# Antibody substitutions at a helix and two loops of Prp

An aspartate on a helix of Prp, a ribosomal processing cysteine protease from a Bacillota bacterium, offered an antibody Fv both a charged side chain and a stretch of backbone to engage. All structures here were computed, and every outcome was predicted from them rather than measured.

Target: MITVSVKRDQDKRVASFSVSGHSGFAERGQDIVCAGVSAVVQTTILGLQDVLAIDCSGSQRDGQIVCSLPILEPGLRLKADILVETMLLGLTAIASSYAEYIQVLDLKEV

Starting Fv: VH: EVQLVESGGGLVQPGGSLRLSCAASGFSVLSSHMHWVRQAPGKGLEWVGLIILRLRRTIYDPKFQDRATISADNSKNTAYLQMNSLRAEDTAVYYCARWRNGYLEYWGQGTLVTVSS VL: DIQMTQSPSSLSASVGDRVTITCRASRDIDGSLNWYQQKPGKAPKVLIYYASYLAEGVPSRFSGSGSGTDYTLTISSLQPEDFATYYCLQYDDDPWTFGQGTKVEIK

Folding the sequences together gives this model.
């Protein structure tokens, strides 16, 4: 199962997110759930890093991605929030169709 | 550690051409907004332009656009500024800089271009 | 092109003085203004971004304010290392343009 974990700040904006695990839907190279999740997440990271020039700190290893947003001025932060919230909507839509293979944990504070 | 090193400056005659290099380390030029800024001796800072390599997008101050080309080579992690039809007023220190998180955070030390007979 | 007019062009001040430098844009730039410090023979260094945000590692005696067309850099208590030239940069529209600079000198 793929697990998407979201941490939010005091203003309920995404401060960081992580994506880990494997869907188990199909074998590697044929897993459309893994491919769809990877496409949504990687496109968001490209938008943050290459379009907005935001340093999305974190690591990428087989089956694990971590991205943390730095402190940003309000205009740039708004653009980053649009990208990340859109990513979460896409991942939630995939999770609705493939609930056995992906879950989205939007943790407010623990 | 992030580092930018400009090179390729020197003495050039009017009408000549020069290619400046900006070698980057500690980050990827492919995933960066790379800017060129110049400063004539005793004068202020002047923006030349930028490249976003992954988008294949370049933007220039219009006064340089017909004689400047900004490019980059991902395999060498290096950005370039080609200047043609050089004039005496192009004499300056040329800086490259990385735009990150809303500002030009990392700058090279600059390379001096002197256009003189 | 957006013209950036800095005032004053130069000033003399003593250590401990409060220093104020202004930039005026030829049109509304919606806070898209950074402040840079440059010492002789060195590359510029960012102080303030988006009009009022302090860059990492910059002393708290530096502050920025303003909106629309009028922006101010303030040094609350000038230190020996603050004698330098200061530039504003607008990035609201292409081409990006710097102010002409303000040289801060020892009185």
């Amino acid at each position: 199962m793929i697990t998407v974990s979201v941490k939010r700040d005091q203003d309920k904006r995404v401060a960081s997110f992580s994506v880990s695990g494997h869907s188990g839907f199909a074998e590697r190279g044929q897993d459309i759930v893994c491919a769809g999740v990877s496409a949504v997440v990687q496109t968001t990271i490209l938008g943050l890093q290459d379009v907005l020039a935001i340093d999305c700190s974190g690591s990428q290893r087989d089956g694990q991605i971590v991205c943390s947003l730095p402190i940003l001025e309000p205009g740039l932060r708004l653009k980053a929030d649009i990208l990340v919230e859109t990513m979460l909507l896409g991942l939630t839509a995939i999770a609705s169709s493939y609930a056995e293979y992906i879950q989205v944990l939007d943790l407010k504070e623990v | 550690e992030v580092q930018l090193v400009e090179s390729g400056g020197g003495l050039v005659q009017p009408g000549g051409s020069l290619r400046l290099s900006c070698a980057a380390s500690g980050f990827s030029v492919l995933s960066s907004h790379m800017h060129w800024v110049r400063q004539a001796p005793g004068k202020g800072l002047e923006w030349v332009g930028l490249i976003i390599l992954r988008l294949r997008r370049t933007i220039y101050d219009p006064k340089f656009q017909d004689r400047a080309t900004i490019s980059a080579d991902n395999s060498k992690n290096t950005a370039y500024l080609q200047m043609n039809s050089l004039r005496a007023e192009d004499t300056a220190v040329y800086y490259c800089a990385r735009w990150r998180n809303g500002y030009l955070e990392y700058w090279g030390q600059g390379t001096l271009v002197t256009v003189s007979s | 092109d957006i013209q950036m007019t800095q005032s004053p062009s130069s000033l003399s001040a003593s250590v401990g003085d409060r220093v104020t430098i202004t930039c005026r844009a030829s049109r509304d730039i919606d806070g898209s203004l950074n402040w840079y410090q440059q010492k002789p023979g060195k590359a510029p260094k960012v102080l303030i971004y988006y009009a009022s945000y302090l860059a990492e590692g910059v002393p708290s005696r530096f502050s920025g304010s303003g909106s629309g067309t009028d922006y101010t850099l303030t040094i609350s208590s000038l230190q020996p290392e603050d004698f330098a030239t200061y530039y504003c940069l607008q990035y609201d529209d292409d081409p990006w343009t710097f102010g002409q600079g303000t040289k801060v000198e020892i009185k």

Numbering is sequential along each chain, not by an antibody scheme. The aspartate, target D50, formed a salt bridge with heavy-chain R54 and hydrogen bonds with heavy-chain S31 and H33. Heavy-chain R100 and N101 met the target loop spanning A53 to D55, while three light-chain tyrosines lay around target E73 and P74. Each variant was compared with the parent sequence, the best design up to that point.

## Heavy-chain S31→L/R100→Y and light-chain Y49→F/Y91→D

The predicted effect of these substitutions was strongly negative. They removed polar groups facing target D50 and D55 and put an acid near target E73, where repulsion was plausible. No reliable complex emerged, leaving the cause unresolved.

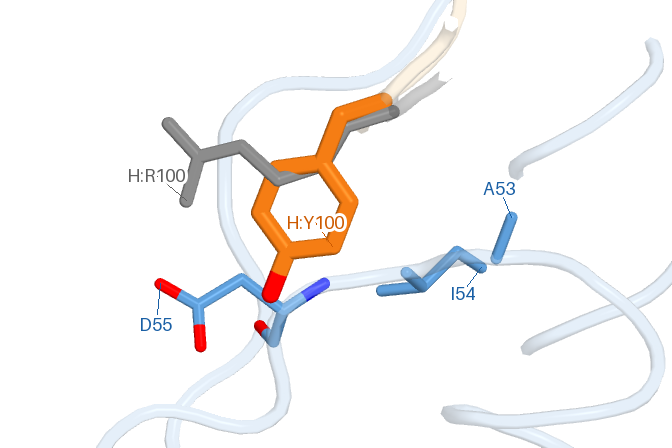
Heavy-chain R100→Y, with the old side chain gray, the new one orange, and target A53, I54 and D55 blue. In every panel, a dashed line is a polar contact in that particular model; the description keeps to bonds found in a majority of the models.

## Heavy-chain S31→P/R54→D and light-chain Y50→F/Y53→I

This variant was computed to be highly unfavorable and could not be placed with confidence. Heavy-chain R54, in CDR-H2, had rested against target L46 and paired with D50. Reversing its charge probably set two acids against each other, although the other substitutions may have contributed.

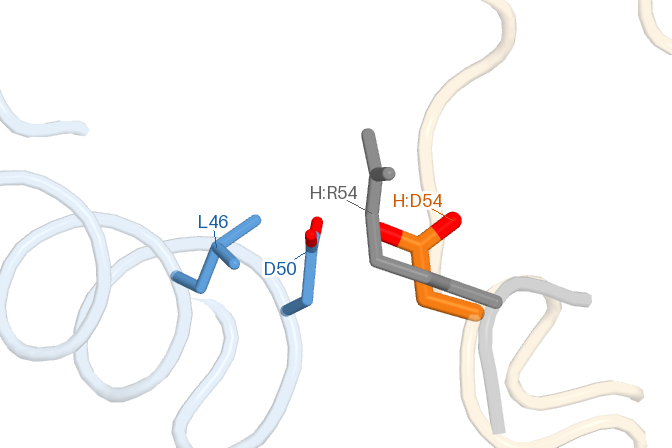
Heavy-chain R54→D beside target L46 and D50.

## Heavy-chain R100→V

R100→V was predicted to stabilize the complex. Valine kept this CDR-H3 position packed against target D55 but gave up the salt bridge, and heavy-chain H33 lost its hydrogen bond to the target V51 backbone. Those losses did not explain the gain, though a compact side chain may cost less to immobilize than arginine. This variant became the parent sequence.

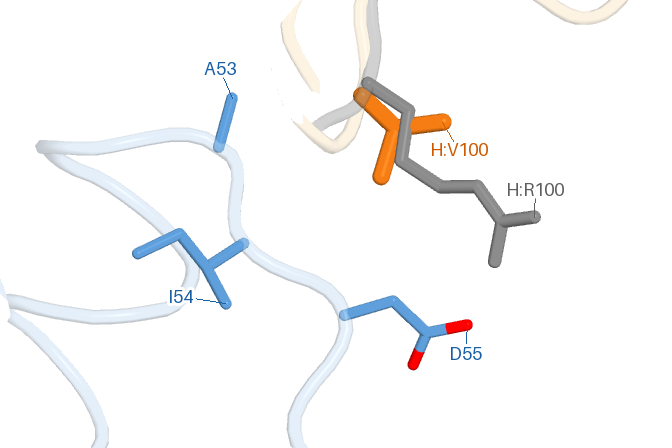
Heavy-chain R100→V beside target A53, I54 and D55.

## Heavy-chain S31→T/R54→K/V100→M/G102→V

Together, these substitutions had a large negative predicted effect, and the binding arrangement became uncertain. Lysine kept the charge facing target D50 but lacked arginine's broad hydrogen-bonding group, while valine added bulk where glycine had grazed target L76. Either could have mattered.

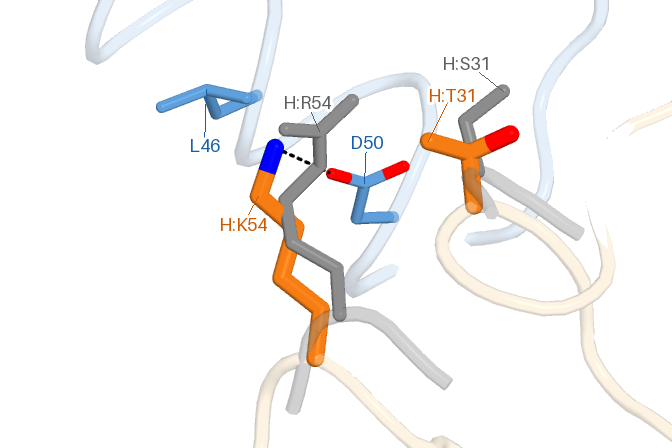
Heavy-chain S31→T/R54→K with target L46 and D50.

## Heavy-chain H33→V/W99→V

The pair was predicted to destabilize the complex severely, and no dependable structure resulted. Heavy-chain H33 had hydrogen-bonded to the target D50 backbone and packed against A53, which heavy-chain W99 only brushed. A valine side chain cannot make that bond, and removing both rings may have left a cavity.

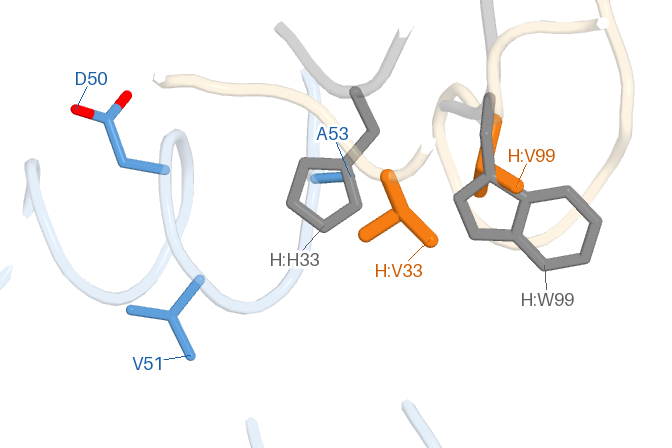
Heavy-chain H33→V/W99→V with target D50, V51 and A53.

## Heavy-chain S31→A

S31→A was computed to be unfavorable. Both the parent's serine and the alanine made only glancing contact with target Q49 and D50, so the contacts offered no clear explanation. The hydroxyl, which had bonded to target D50 in the starting complex, may suit this polar edge.

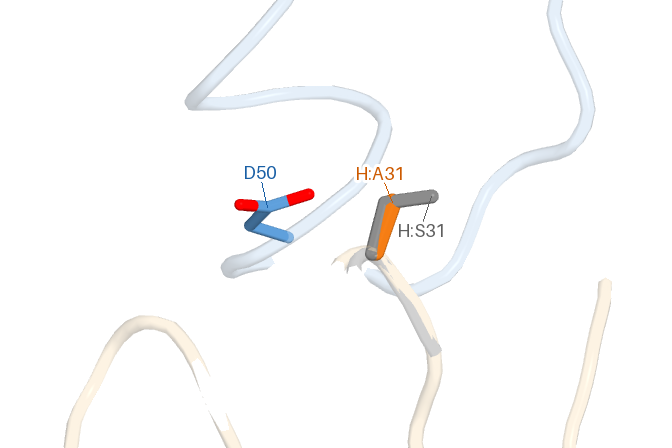
Heavy-chain S31→A near target D50.

## Light-chain Y49→L/Y50→W

The predicted effect of Y49→L/Y50→W was roughly neutral. Leucine preserved the packing against target E73, and tryptophan covered target G75 as well as E73 and P74. Light-chain Y53 also reached target L72. The broader contact brought no clear advantage, and the parent sequence was retained.

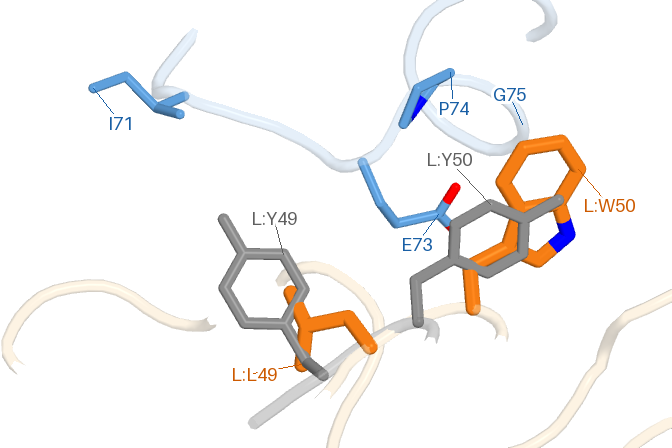
Light-chain Y49→L/Y50→W with target I71, E73, P74 and G75.

## Heavy-chain W99→I

W99→I was predicted to destabilize the complex. Either residue merely skimmed target A53, but the surroundings shifted. Packing against target L46, D55 and E73 diminished, despite added hydrogen bonds to target D50 and V51 and a contact with I71. Tryptophan may therefore have helped position its neighbors.

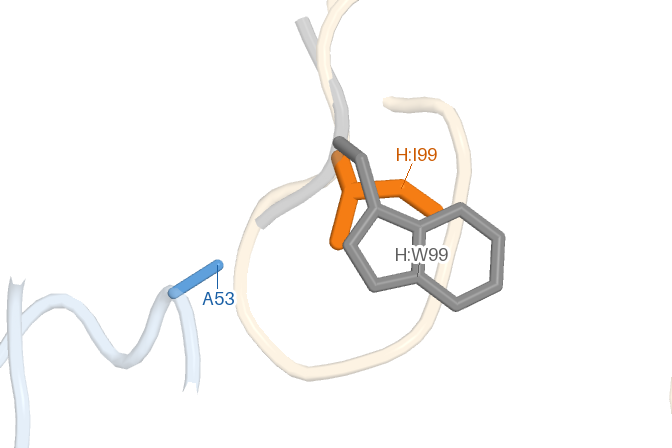
Heavy-chain W99→I near target A53.

## Heavy-chain W99→L/V100→R and light-chain Y53→R/Y91→R

For this combination, the predicted effect was negative. Heavy-chain R100 and light-chain R91 formed salt bridges with target D55 and E73, respectively, and heavy-chain L99 packed against target A53. However, light-chain position 53 moved from target P74 to I71, heavy-chain R54 left target L46, and light-chain Y49 left target E73. The new charge pairs apparently did not offset the disturbed packing.

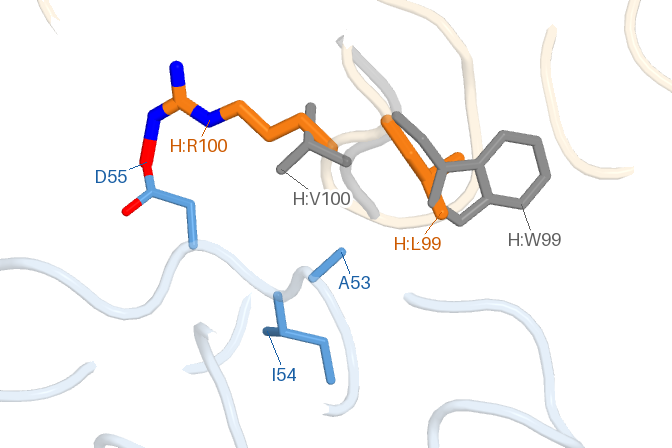
Heavy-chain W99→L/V100→R beside target A53, I54 and D55.

## Heavy-chain S32→A/Y103→R

S32→A/Y103→R was computed to be favorable and entered the parent sequence. Neither position touched the target consistently before or after. Elsewhere, heavy-chain S31 regained its hydrogen bond to target D50, and light-chain Y49 lost its packing against target E73. The benefit may have been indirect, through loop shape or charge complementary to this acidic site.

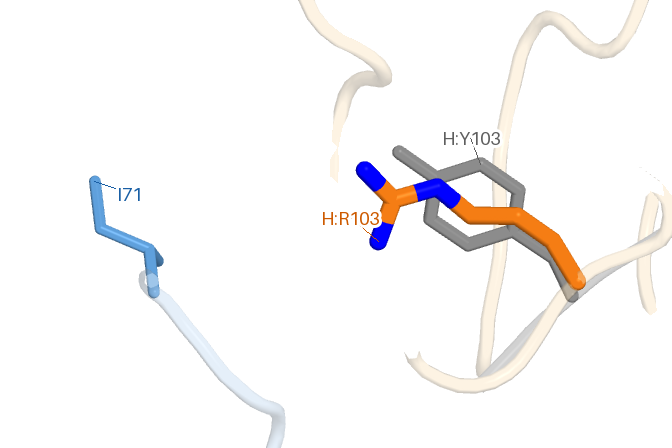
Heavy-chain Y103→R with target I71.

## Heavy-chain M34→I/I52→K/E105→Q and light-chain G31→L

These substitutions had a positive predicted effect and were all carried forward. None of the new residues made lasting target contact, and heavy-chain S31 lost its bond to target D50, so the contacts left the gain unexplained. Adding lysine and removing glutamate may have improved long-range attraction, though altered packing within the Fv was also possible.

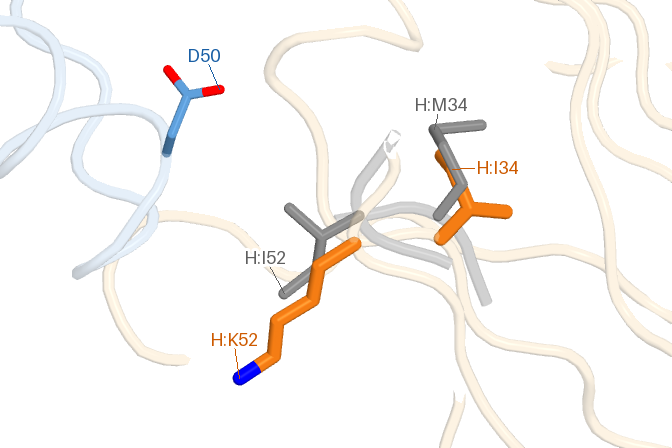
Heavy-chain M34→I/I52→K with target D50.

## Heavy-chain N101→W

N101→W was predicted to destabilize the complex greatly, leaving no trustworthy binding geometry. The asparagine had made a backbone-to-backbone hydrogen bond with target A53, bonded to the target D55 backbone and packed against L72. Tryptophan was probably too large to sit between these two loops and preserve those bonds.

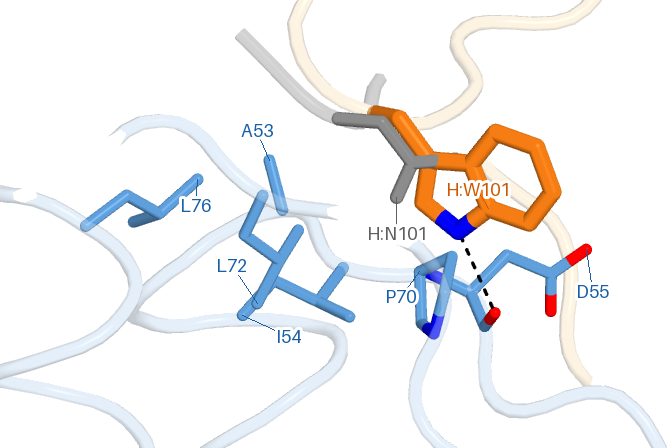
Heavy-chain N101→W among target A53, I54, D55, P70, L72 and L76.

## Heavy-chain H33→K/R54→K/L55→F/V100→R

This set was computed to be very unfavorable, with no convincing placement on the target. It replaced the residues holding target D50, the leucine against target V51 and the valine against target D55. No single substitution could be blamed, but extra positive charge was evidently not sufficient.

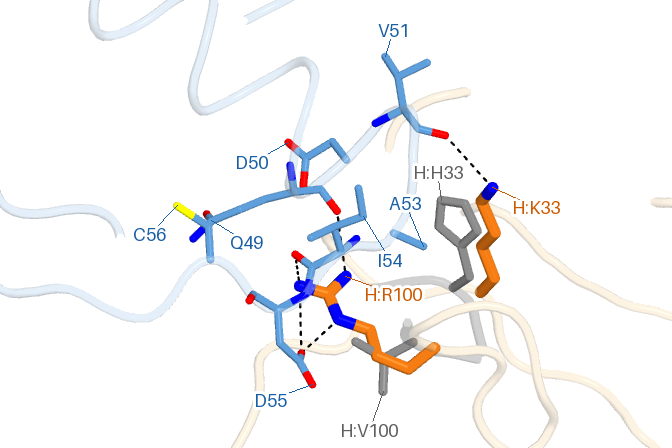
Heavy-chain H33→K/V100→R with target residues including D50, V51, A53 and D55.

## Heavy-chain L30→V/V100→I/R103→P and light-chain Y53→F

The predicted effect here was sharply negative. Isoleucine extended the packing from target D55 to A53 and I54, but phenylalanine kept only target P74, losing E73. Faint contacts from heavy-chain positions 30 and 103 also disappeared. Proline removed a positive charge and may have distorted CDR-H3, though its effect was not isolated.

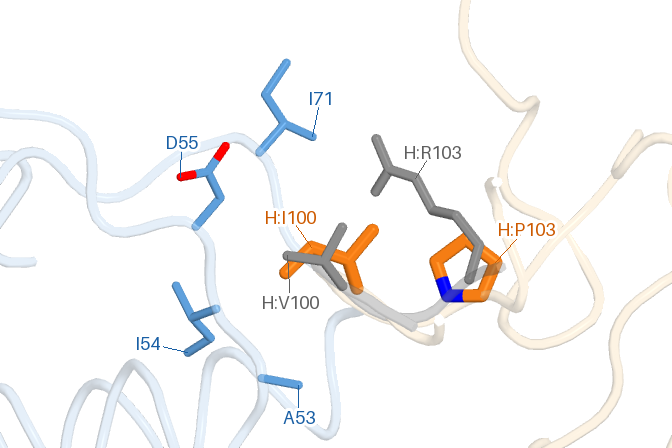
Heavy-chain V100→I/R103→P with target A53, I54, D55 and I71.

## Heavy-chain S31→I/L55→Y/N101→I and light-chain Y50→L

This variant was predicted to destabilize the complex substantially, and its orientation could not be established. Isoleucine lacked asparagine's polar amide beside the target D55 backbone, a plausible cause given N101→W. The changes facing target D50, V51, E73 and P74 may also have counted.

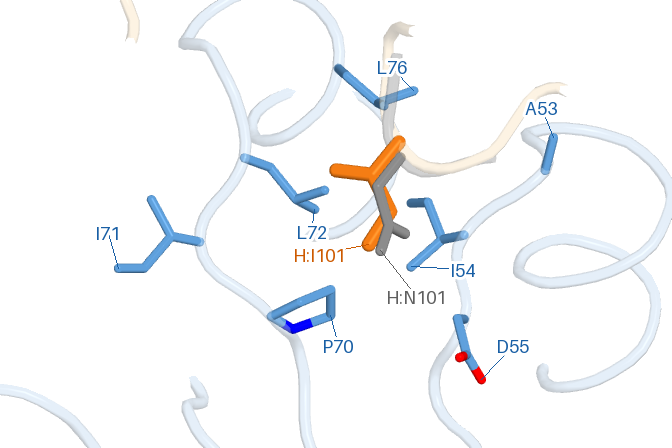
Heavy-chain N101→I, overlaid on the parent's pose, with target residues including A53, D55 and L72.

## The resulting design

The best design combined heavy-chain S32→A/M34→I/I52→K/R100→V/Y103→R/E105→Q with light-chain G31→L. It was computed to be far more favorable than the starting Fv, with a confidently modelled interface.

Final Fv: VH: EVQLVESGGGLVQPGGSLRLSCAASGFSVLSAHIHWVRQAPGKGLEWVGLIKLRLRRTIYDPKFQDRATISADNSKNTAYLQMNSLRAEDTAVYYCARWVNGRLQYWGQGTLVTVSS VL: DIQMTQSPSSLSASVGDRVTITCRASRDIDLSLNWYQQKPGKAPKVLIYYASYLAEGVPSRFSGSGSGTDYTLTISSLQPEDFATYYCLQYDDDPWTFGQGTKVEIK

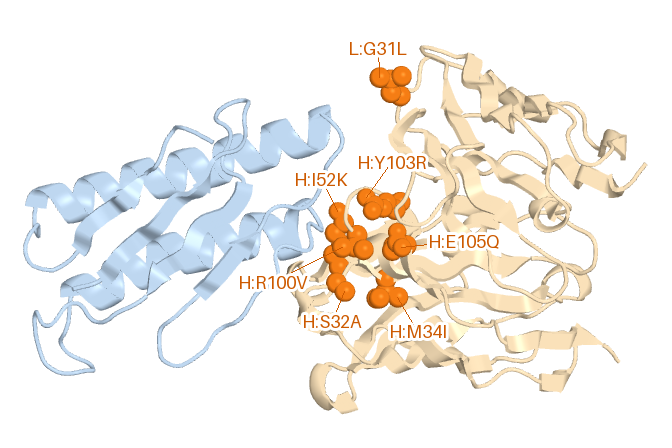
The final complex, with the target pale blue, the binder pale orange and side chains that differ from the start as orange spheres.

## What the predictions favored

The predictions favored preserving the heavy-chain core of the interface: a hydrogen-bonding H33 at the target D50 backbone, a positive R54 against target D50 and L46, an aliphatic L55 on target V51, and a small, polar N101 between the target loops. Of these, only N101 was tested alone. Single substitutions also favored heavy-chain valine over arginine at 100, serine over alanine at 31, and tryptophan over isoleucine at 99. Aromatic residues at light-chain 50 and 53 covered target E73 and P74, with tryptophan tolerated at 50 alongside leucine at 49.

Apart from heavy-chain R100→V, the predicted gains came from grouped substitutions outside the direct contacts that also made the Fv more positive. The models argued against bulk at heavy-chain 101 and against replacing several core contacts at once. Less certainly, they disfavored acids facing target D50 or E73 and proline at heavy-chain 103. An added salt bridge or wider contact was not in itself a sign of better predicted binding.